Fitting a nanobody to a tick Adf-1-like transcription factor

How does a binder cover greasy side chains when charged ones lie right beside them? That is the problem posed by this site on the Adf-1-like transcription factor of the tick Dermacentor andersoni, a patch of helix and loop where hydrophobic residues mix with lysines and acids. Burying the former is usually rewarded, while burying a charge without a partner is costly.

The target sequence, which may be a single domain of the protein, is: MTPKVSAAMLIDAVKSHPVLYDKTHHLYKDTYHKNEIWAKIAEELGVSSALCQKKFKNLKDTFTKTKNQIRDSMKSGAGAHDVPLVKWKHFEAMTGIMEAVYQEPILCSNLEFGSFDG

The starting binder, a 123-residue nanobody, is: QVQLQESGGGLVQPGGSLRLSCAASGDIIEIAFSGWYRQAPGHQRELVAVKLSERLGDYTESVKGRFTISRDNARKMVYLQMNSLKPEDTAVYYCNAFVPPSGVDEGLLYKYWGQGTQVTVSS

In silico complex, binder last:
Amino acid sequence: MTPKVSAAMLIDAVKSHPVLYDKTHHLYKDTYHKNEIWAKIAEELGVSSALCQKKFKNLKDTFTKTKNQIRDSMKSGAGAHDVPLVKWKHFEAMTGIMEAVYQEPILCSNLEFGSFDG
Amino acid sequence: QVQLQESGGGLVQPGGSLRLSCAASGDIIEIAFSGWYRQAPGHQRELVAVKLSERLGDYTESVKGRFTISRDNARKMVYLQMNSLKPEDTAVYYCNAFVPPSGVDEGLLYKYWGQGTQVTVSS
């Protein structure tokens, strides 16, 4: 039997616990506290803590990949390249978490537009 | 096939406001991402604003606080509200849209551009 983790439920659970992703949280480096929270989330979702943590890492990695694809598409604004973008259904839900992770807007207006650095 | 058409440009005095519209037509169910770009004479086209989701958007620094991007997926419309306009905002404004194939929850997005609408800010 291969247990499955609902990405939507996992994202909602993680949002309730900023200590898991917000580096400015005063308990962010408290591994014992974070592991207790992961155990609580795992119980709520009916899966192992290890599976929850692995799935969440994969969600963060996918968000970063999607964000980078959007940034690359923005670079093509002056000369239209068909840079493919892929719609990812969890992008909206992950945005709040990842804005805290990055401590900046997802698309920085100063990054690599190119029009003024020439 | 999808077509985008901008409207709402024109001549306005400094400090004035304009609302640009971008209508998408053709074989389209939704717009996943959208943006507004502008191009002044002698300059490269630059990104002005993006709308990535219902809550997530971003702006080039020079327009933050003055411009607001929005969209209405039911009507297949993208908007740019431009307030406190300055002469340096003078440009041709283009919308784009990233559109998934019909009925697809995830997958490749196709990019479409509008024809552009002129905005001129001068006293």

All structures here are models, and every statement about binding is a prediction drawn from the modeled interface, not a measurement. Positions are numbered sequentially along each chain, not by an antibody scheme. Each trial makes one or more swaps in the binder and is compared with the parent, the best design up to that point.

What comes of F to Y at position 33, in CDR1? The design is predicted to bind better and becomes the parent. The phenylalanine lies against the target's I70 and L85, and tyrosine keeps both while also reaching the target's F91. The likely benefit is a slightly longer aromatic side chain covering more of this hydrophobic cluster.

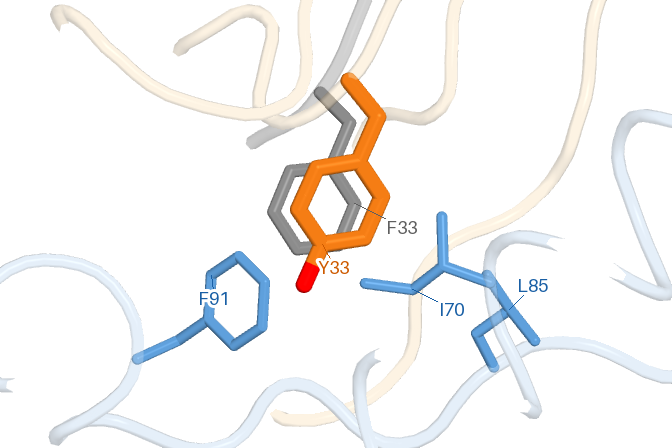
F to Y at position 33 beside target I70, L85 and F91, with the old side chain gray, the new one orange and target residues blue. The close-ups each come from a single predicted structure, whose polar contacts are dashed; the description keeps to bonds found in a majority of the models.

What about E to R at position 30 and Y to L at position 33 in CDR1, with L to S at position 56 and D to S at position 58 in CDR2? This set ranks far worse, and the model cannot place the binder reliably. In the parent, E30 forms a salt bridge with target K87, Y33 covers the hydrophobic cluster, and L56 and D58 both touch target L107. Reversing a charge while shrinking the other side chains plausibly removes too much, but no single swap can be blamed.

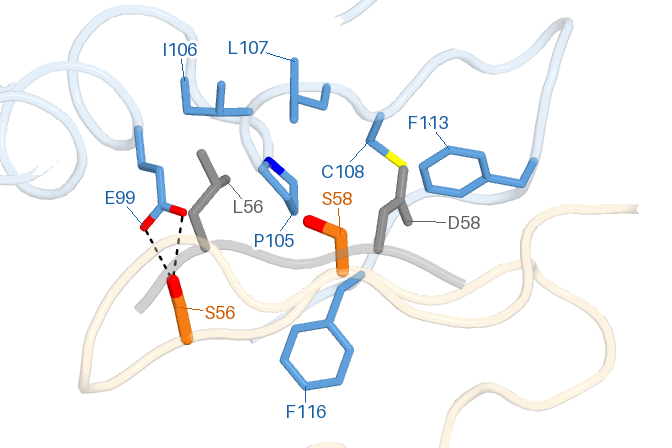
D to S at position 58 and L to S at position 56, with target E99, I106, L107 and F113 among the residues drawn.

How does the parent take Y to G at position 33, G to D at position 35, Y to F at position 59 and L to M at position 108? The variant underperforms in silico, with no dependable bound arrangement. Glycine removes the ring at 33, and aspartate puts a charge where G35 grazes the target's M74. Either might hurt, though neither can be separated from the milder swaps at Y59, near target F113, and L108, against target V86.

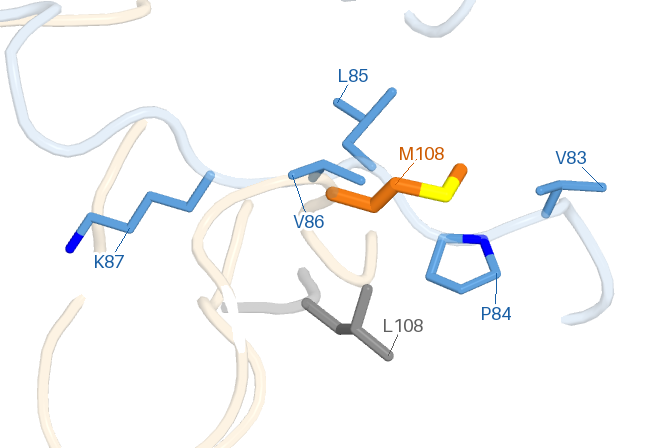
L to M at position 108, laid onto the parent's pose, near target P84, L85, V86 and K87.

What follows from L to Y at position 52 and R to E at position 55 in CDR2, plus N to I at position 96 in CDR3? The combination is computed to be favorable, and all three swaps carry forward. Where leucine meets only the target's I70, Y52 also meets K67 and F91. I96 settles against target M74, which asparagine only brushed, while E55, like the arginine before it, makes only glancing contact.

The binder also shifts. Its L47 leaves target F113 for M74 and K75, and its L56 leaves target F91 for F63. Fuller hydrophobic coverage is a reasonable explanation, but the credit belongs to the group.

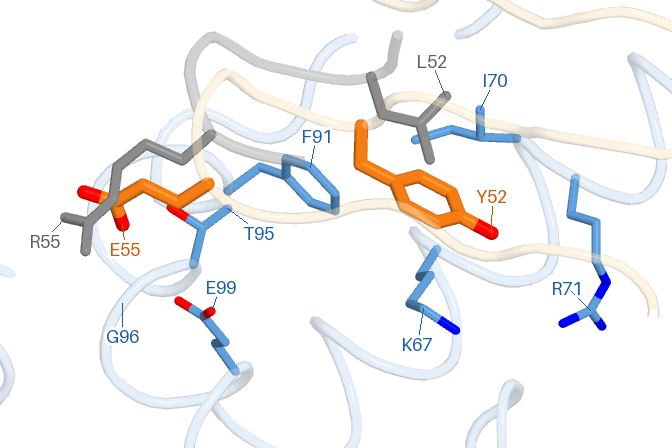
L to Y at position 52 and R to E at position 55, with target K67, I70, F91, T95 and E99.

Now what of V to Y at position 50, Y to R at position 52 and G to N at position 107? Predicted binding is far worse, and no trustworthy complex emerges. A bulky ring replaces the small V50 against target M74, and a positive charge replaces the ring beside target K67. G107, whose backbone hydrogen bonds to that of target K87, loses glycine's flexibility. Any of these could be responsible.

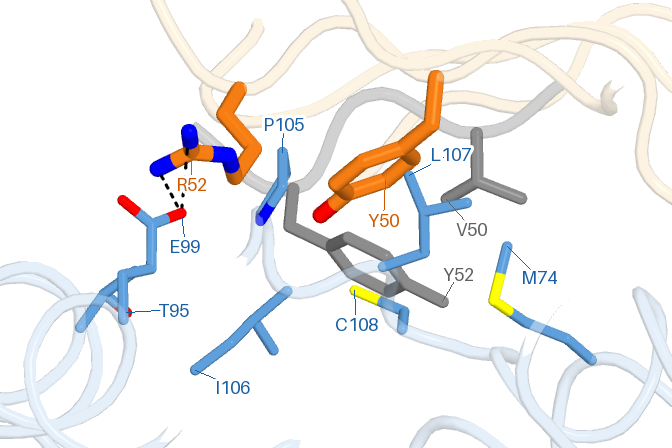
Y to R at position 52 and V to Y at position 50, with target M74, T95, E99 and L107 among the residues drawn.

And Y to Q at position 52, by itself? It ranks far worse, again leaving the binder's placement uncertain. This time the loss belongs to one position. A flexible polar amide is presumably a poor replacement for a flat ring lying against the target's K67, I70 and F91.

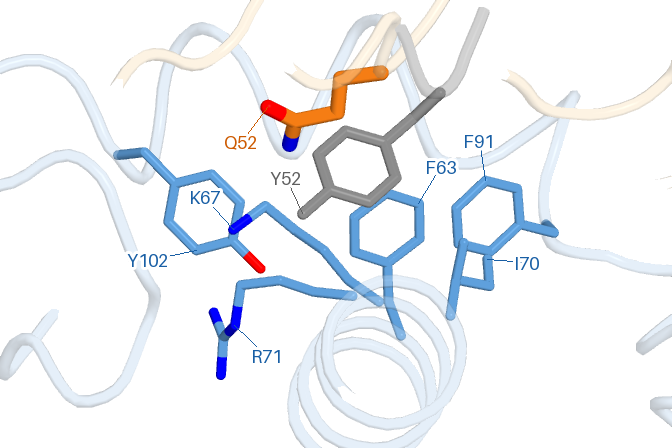
Y to Q at position 52, laid onto the parent's pose, among target F63, K67, I70, R71 and F91.

What does K to Y at position 111, in CDR3, do? It ranks about the same, so the parent stays. The lysine hydrogen bonds to the target's S76 and to the backbone of S73 and G77, and forms a salt bridge with D82. Tyrosine gives these up and rests against target M74, G77 and H81. New packing appears to compensate for the lost polar bonds.

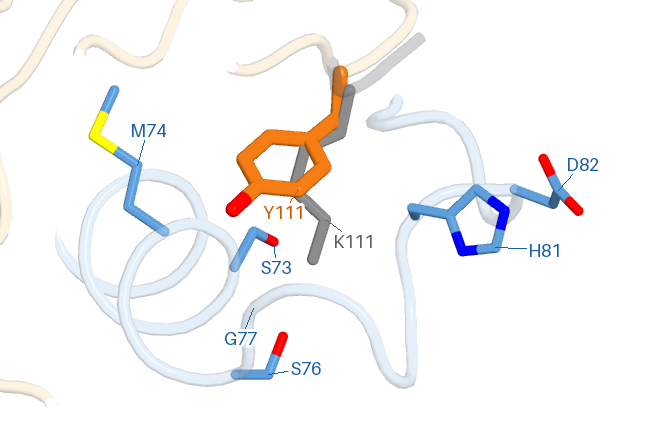
K to Y at position 111, with target S73, M74, S76, G77, H81 and D82.

How do V to L at position 50, D to Y at position 58, F to M at position 98 and K to G at position 111 fare together? They are computed to be strongly unfavorable, and the model finds no convincing fit. In the parent, V50 and F98 both touch target M74, while D58 and K111 pair with target K67 and D82. Losing both salt bridges is one possible cause and crowding at 50 another.

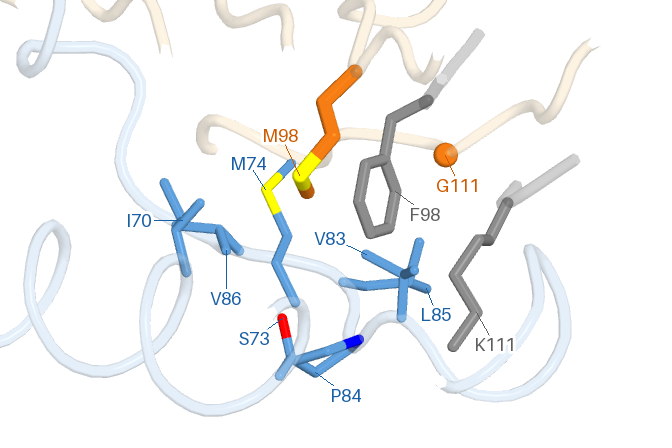
F to M at position 98 and K to G at position 111, near target I70, S73, M74 and L85.

Does L to I at position 56, in CDR2, change anything? The design outperforms the parent in silico and replaces it. Isoleucine keeps leucine's contacts with target F63, K67 and E99 and adds M98 and Y102, while the binder's E55 settles more closely on target T95, G96 and E99. The two side chains are isomers, so the gain probably comes from shape, with the earlier branch suiting this stretch of helix.

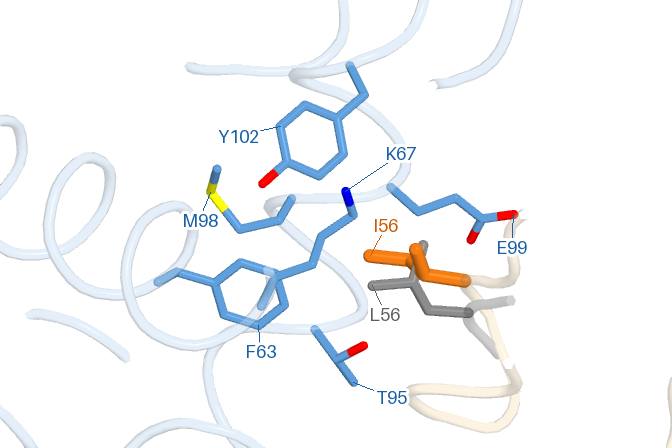
L to I at position 56, with target F63, K67, T95, M98, E99 and Y102.

What happens with G to S at position 57 in CDR2, and P to G at position 100, V to E at position 104 and D to T at position 105 in CDR3? The result is predicted to bind better and is the new parent. None of the old residues holds a lasting contact, and of the new ones only T105 skims the target, at K87 and K89. The binder's E106 gains contact with target K89, but S53 loses a hydrogen bond to target T95 and I56 leaves target K67. These contacts do not clearly explain the gain.

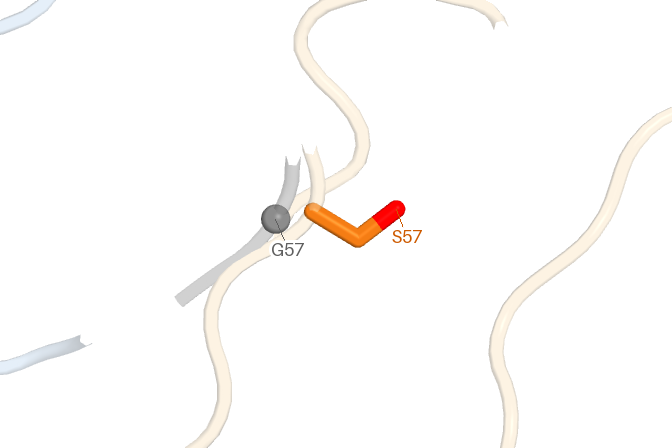
G to S at position 57, with no target residue close enough to draw.

What about T to P at position 105? The ranking is essentially unchanged, and threonine stays. Proline loses the faint touch on target K87 and K89, and the binder's E106 lets go of K89, while S53 regains its bond to target T95. These small changes seem to cancel.

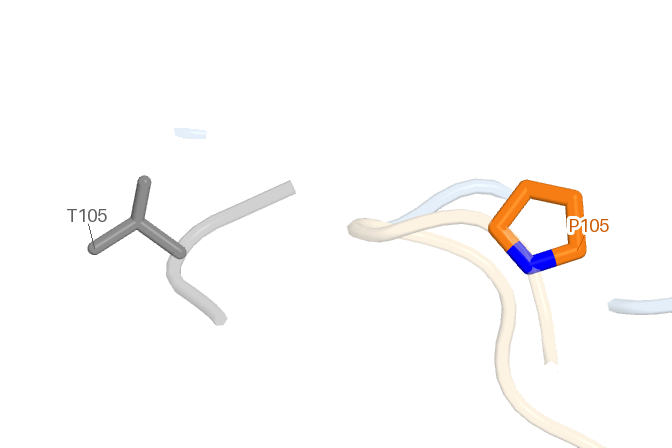
T to P at position 105, with the parent laid onto the new pose and no target residue in range.

How does D to H at position 58 turn out? It is predicted to bind worse. Aspartate forms a salt bridge with the target's K67, whereas histidine, largely uncharged at neutral pH, finds no lasting partner. The binder's S53 bond to target T95 returns but apparently cannot make up for the lost charge pair.

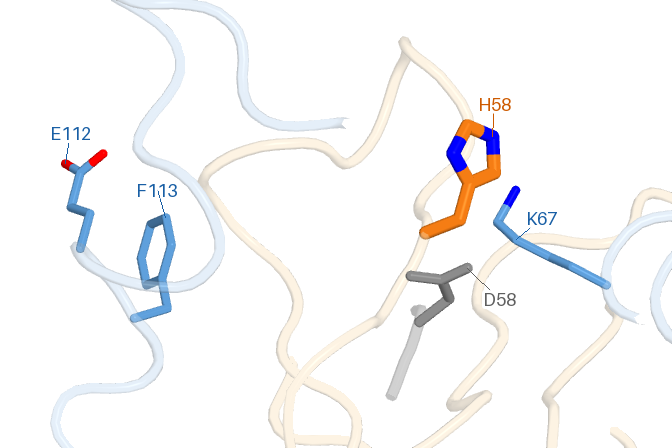
D to H at position 58, with target K67, E112 and F113.

What of I to L at position 56, S to K at position 57 and Y to R at position 110? The trio underperforms in silico. Leucine trades target M98 for K67, K57 finds no partner, and arginine loses the contact that Y110 makes with target P84. The result agrees with the earlier preference for isoleucine, though the missing ring may contribute too.

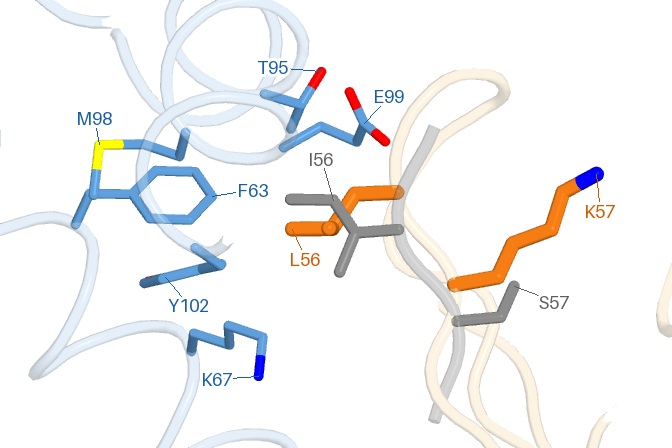
I to L at position 56 and S to K at position 57, with target F63, K67, M98, E99 and Y102.

Where do S to Q at position 53, T to D at position 105 and L to E at position 109 lead? The design ranks far worse. Q53 extends from target T95 to F91 and E92, but the binder's E55 loses its hydrogen bond to T95. D105 makes no lasting contact, and E109 keeps leucine's backbone bond to target L85 and its contact with K87. Crowding at 53 or a poorly accommodated charge at 109 is conceivable, but the contacts hardly account for so large a drop.

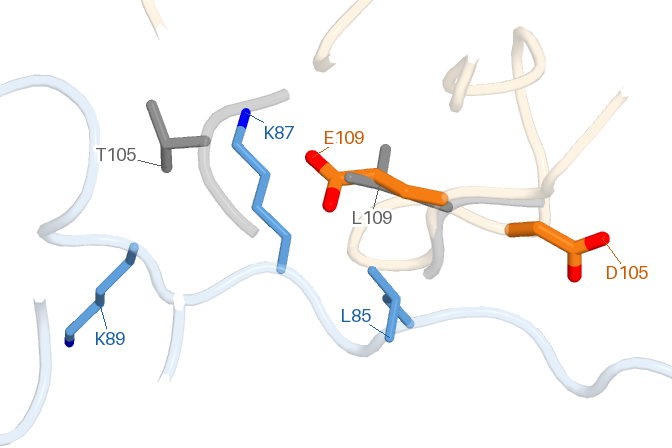
L to E at position 109 and T to D at position 105, with target L85, K87 and K89.

And I to Y at position 96, T to W at position 105, L to Y at position 109 and K to H at position 111, all in CDR3? Together they are computed to be highly unfavorable. The binder shifts, and although Y96 still meets target M74, neither W105 nor Y109 holds a contact. The backbone bond from 109 to target L85 disappears, and H111 only brushes target G79 and A80 in place of lysine's polar network. The added bulk seems to unseat CDR3.

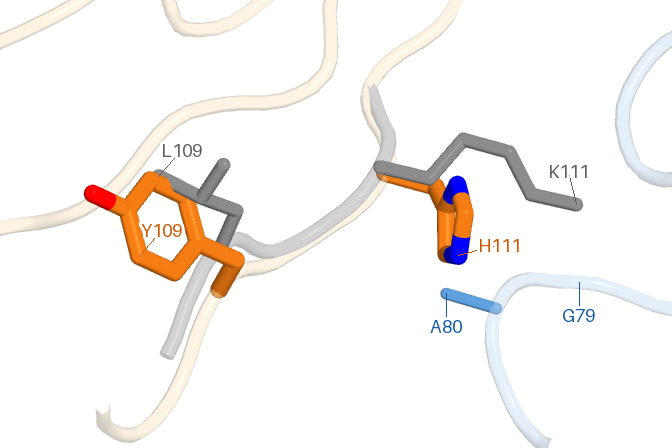
K to H at position 111 and L to Y at position 109, with the parent laid onto the new pose, near target G79 and A80.

What does T to Q at position 105 bring? The prediction barely moves, and the parent is kept. Glutamine has no stable partner, the binder's E106 leaves target K89, and its R45 moves a hydrogen bond from the backbone of target S76 to that of M74. As with proline, position 105 looks peripheral.

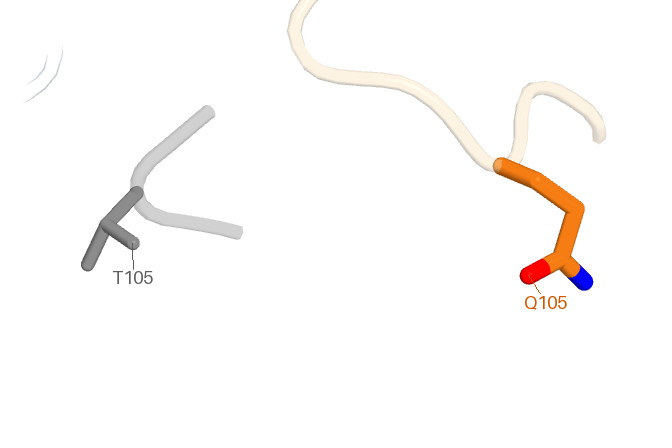
T to Q at position 105, with the parent laid onto the new pose and no target residue nearby.

How about Y to M at position 52? It is predicted to bind far worse. Methionine touches the target's K67, I70, R71 and F91, as tyrosine does, and even adds I106. However, the binder's E55 loses its hold on target T95, G96 and E99. Taken with the glutamine result, this suggests that the rigid ring helps seat CDR2 in a way that a flexible chain cannot.

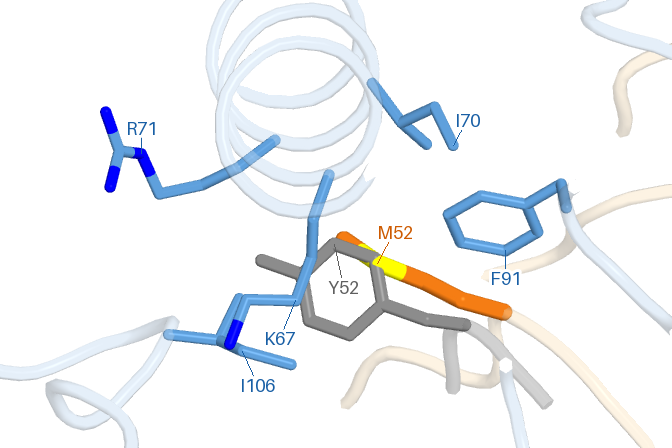
Y to M at position 52, with target K67, I70, R71, F91 and I106.

What happens with F to M at position 98 alone? It ranks level with the parent, so phenylalanine stays. Methionine meets the same target residues, I70, S73, M74 and L85. Elsewhere the binder's P101 gains contact with target K87, while its L108 leaves target P84 and V86. Hydrophobic bulk seems sufficient here, with or without a ring.

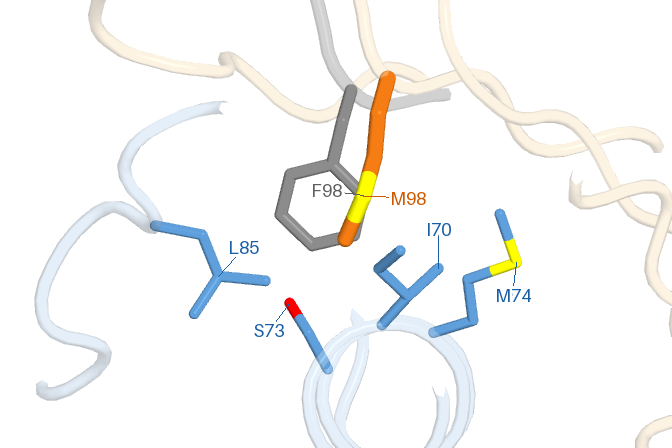
F to M at position 98, with target I70, S73, M74 and L85.

The best design overall is the parent formed by the swaps at 57, 100, 104 and 105, which also carries Y33, Y52, E55, I56 and I96. It ranks far better than the start, and its interface is modeled with confidence.

Its sequence is: QVQLQESGGGLVQPGGSLRLSCAASGDIIEIAYSGWYRQAPGHQRELVAVKYSEEISDYTESVKGRFTISRDNARKMVYLQMNSLKPEDTAVYYCIAFVGPSGETEGLLYKYWGQGTQVTVSS

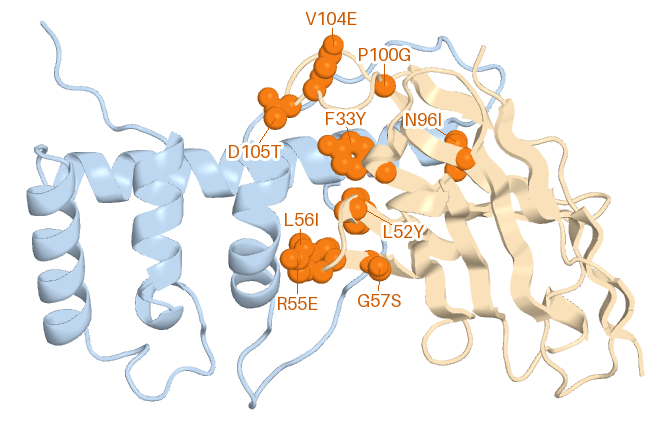
The final complex, with the target pale blue, the binder pale orange and the side chains that differ from the start as orange spheres.

What, then, does this target want? The predictions favor tyrosines at binder positions 33 and 52, covering the target's I70 and F91, and isoleucine at 56 against its F63, M98 and Y102. The binder's L47, V50, I96 and F98 surround target M74, and methionine serves about as well at 98. At the edges, the models favor an acid at 58 to pair with target K67 and retain the backbone bonds from binder G107 and L109 to target K87 and L85. Position 111 accepts lysine or tyrosine, and 105 tolerates threonine, proline or glutamine.

The predictions argue most clearly against glutamine or methionine at 52 and histidine at 58. Stripping the ring from 33, enlarging 50 and loading CDR3 with aromatics also look risky, although those swaps are only seen in combination with others.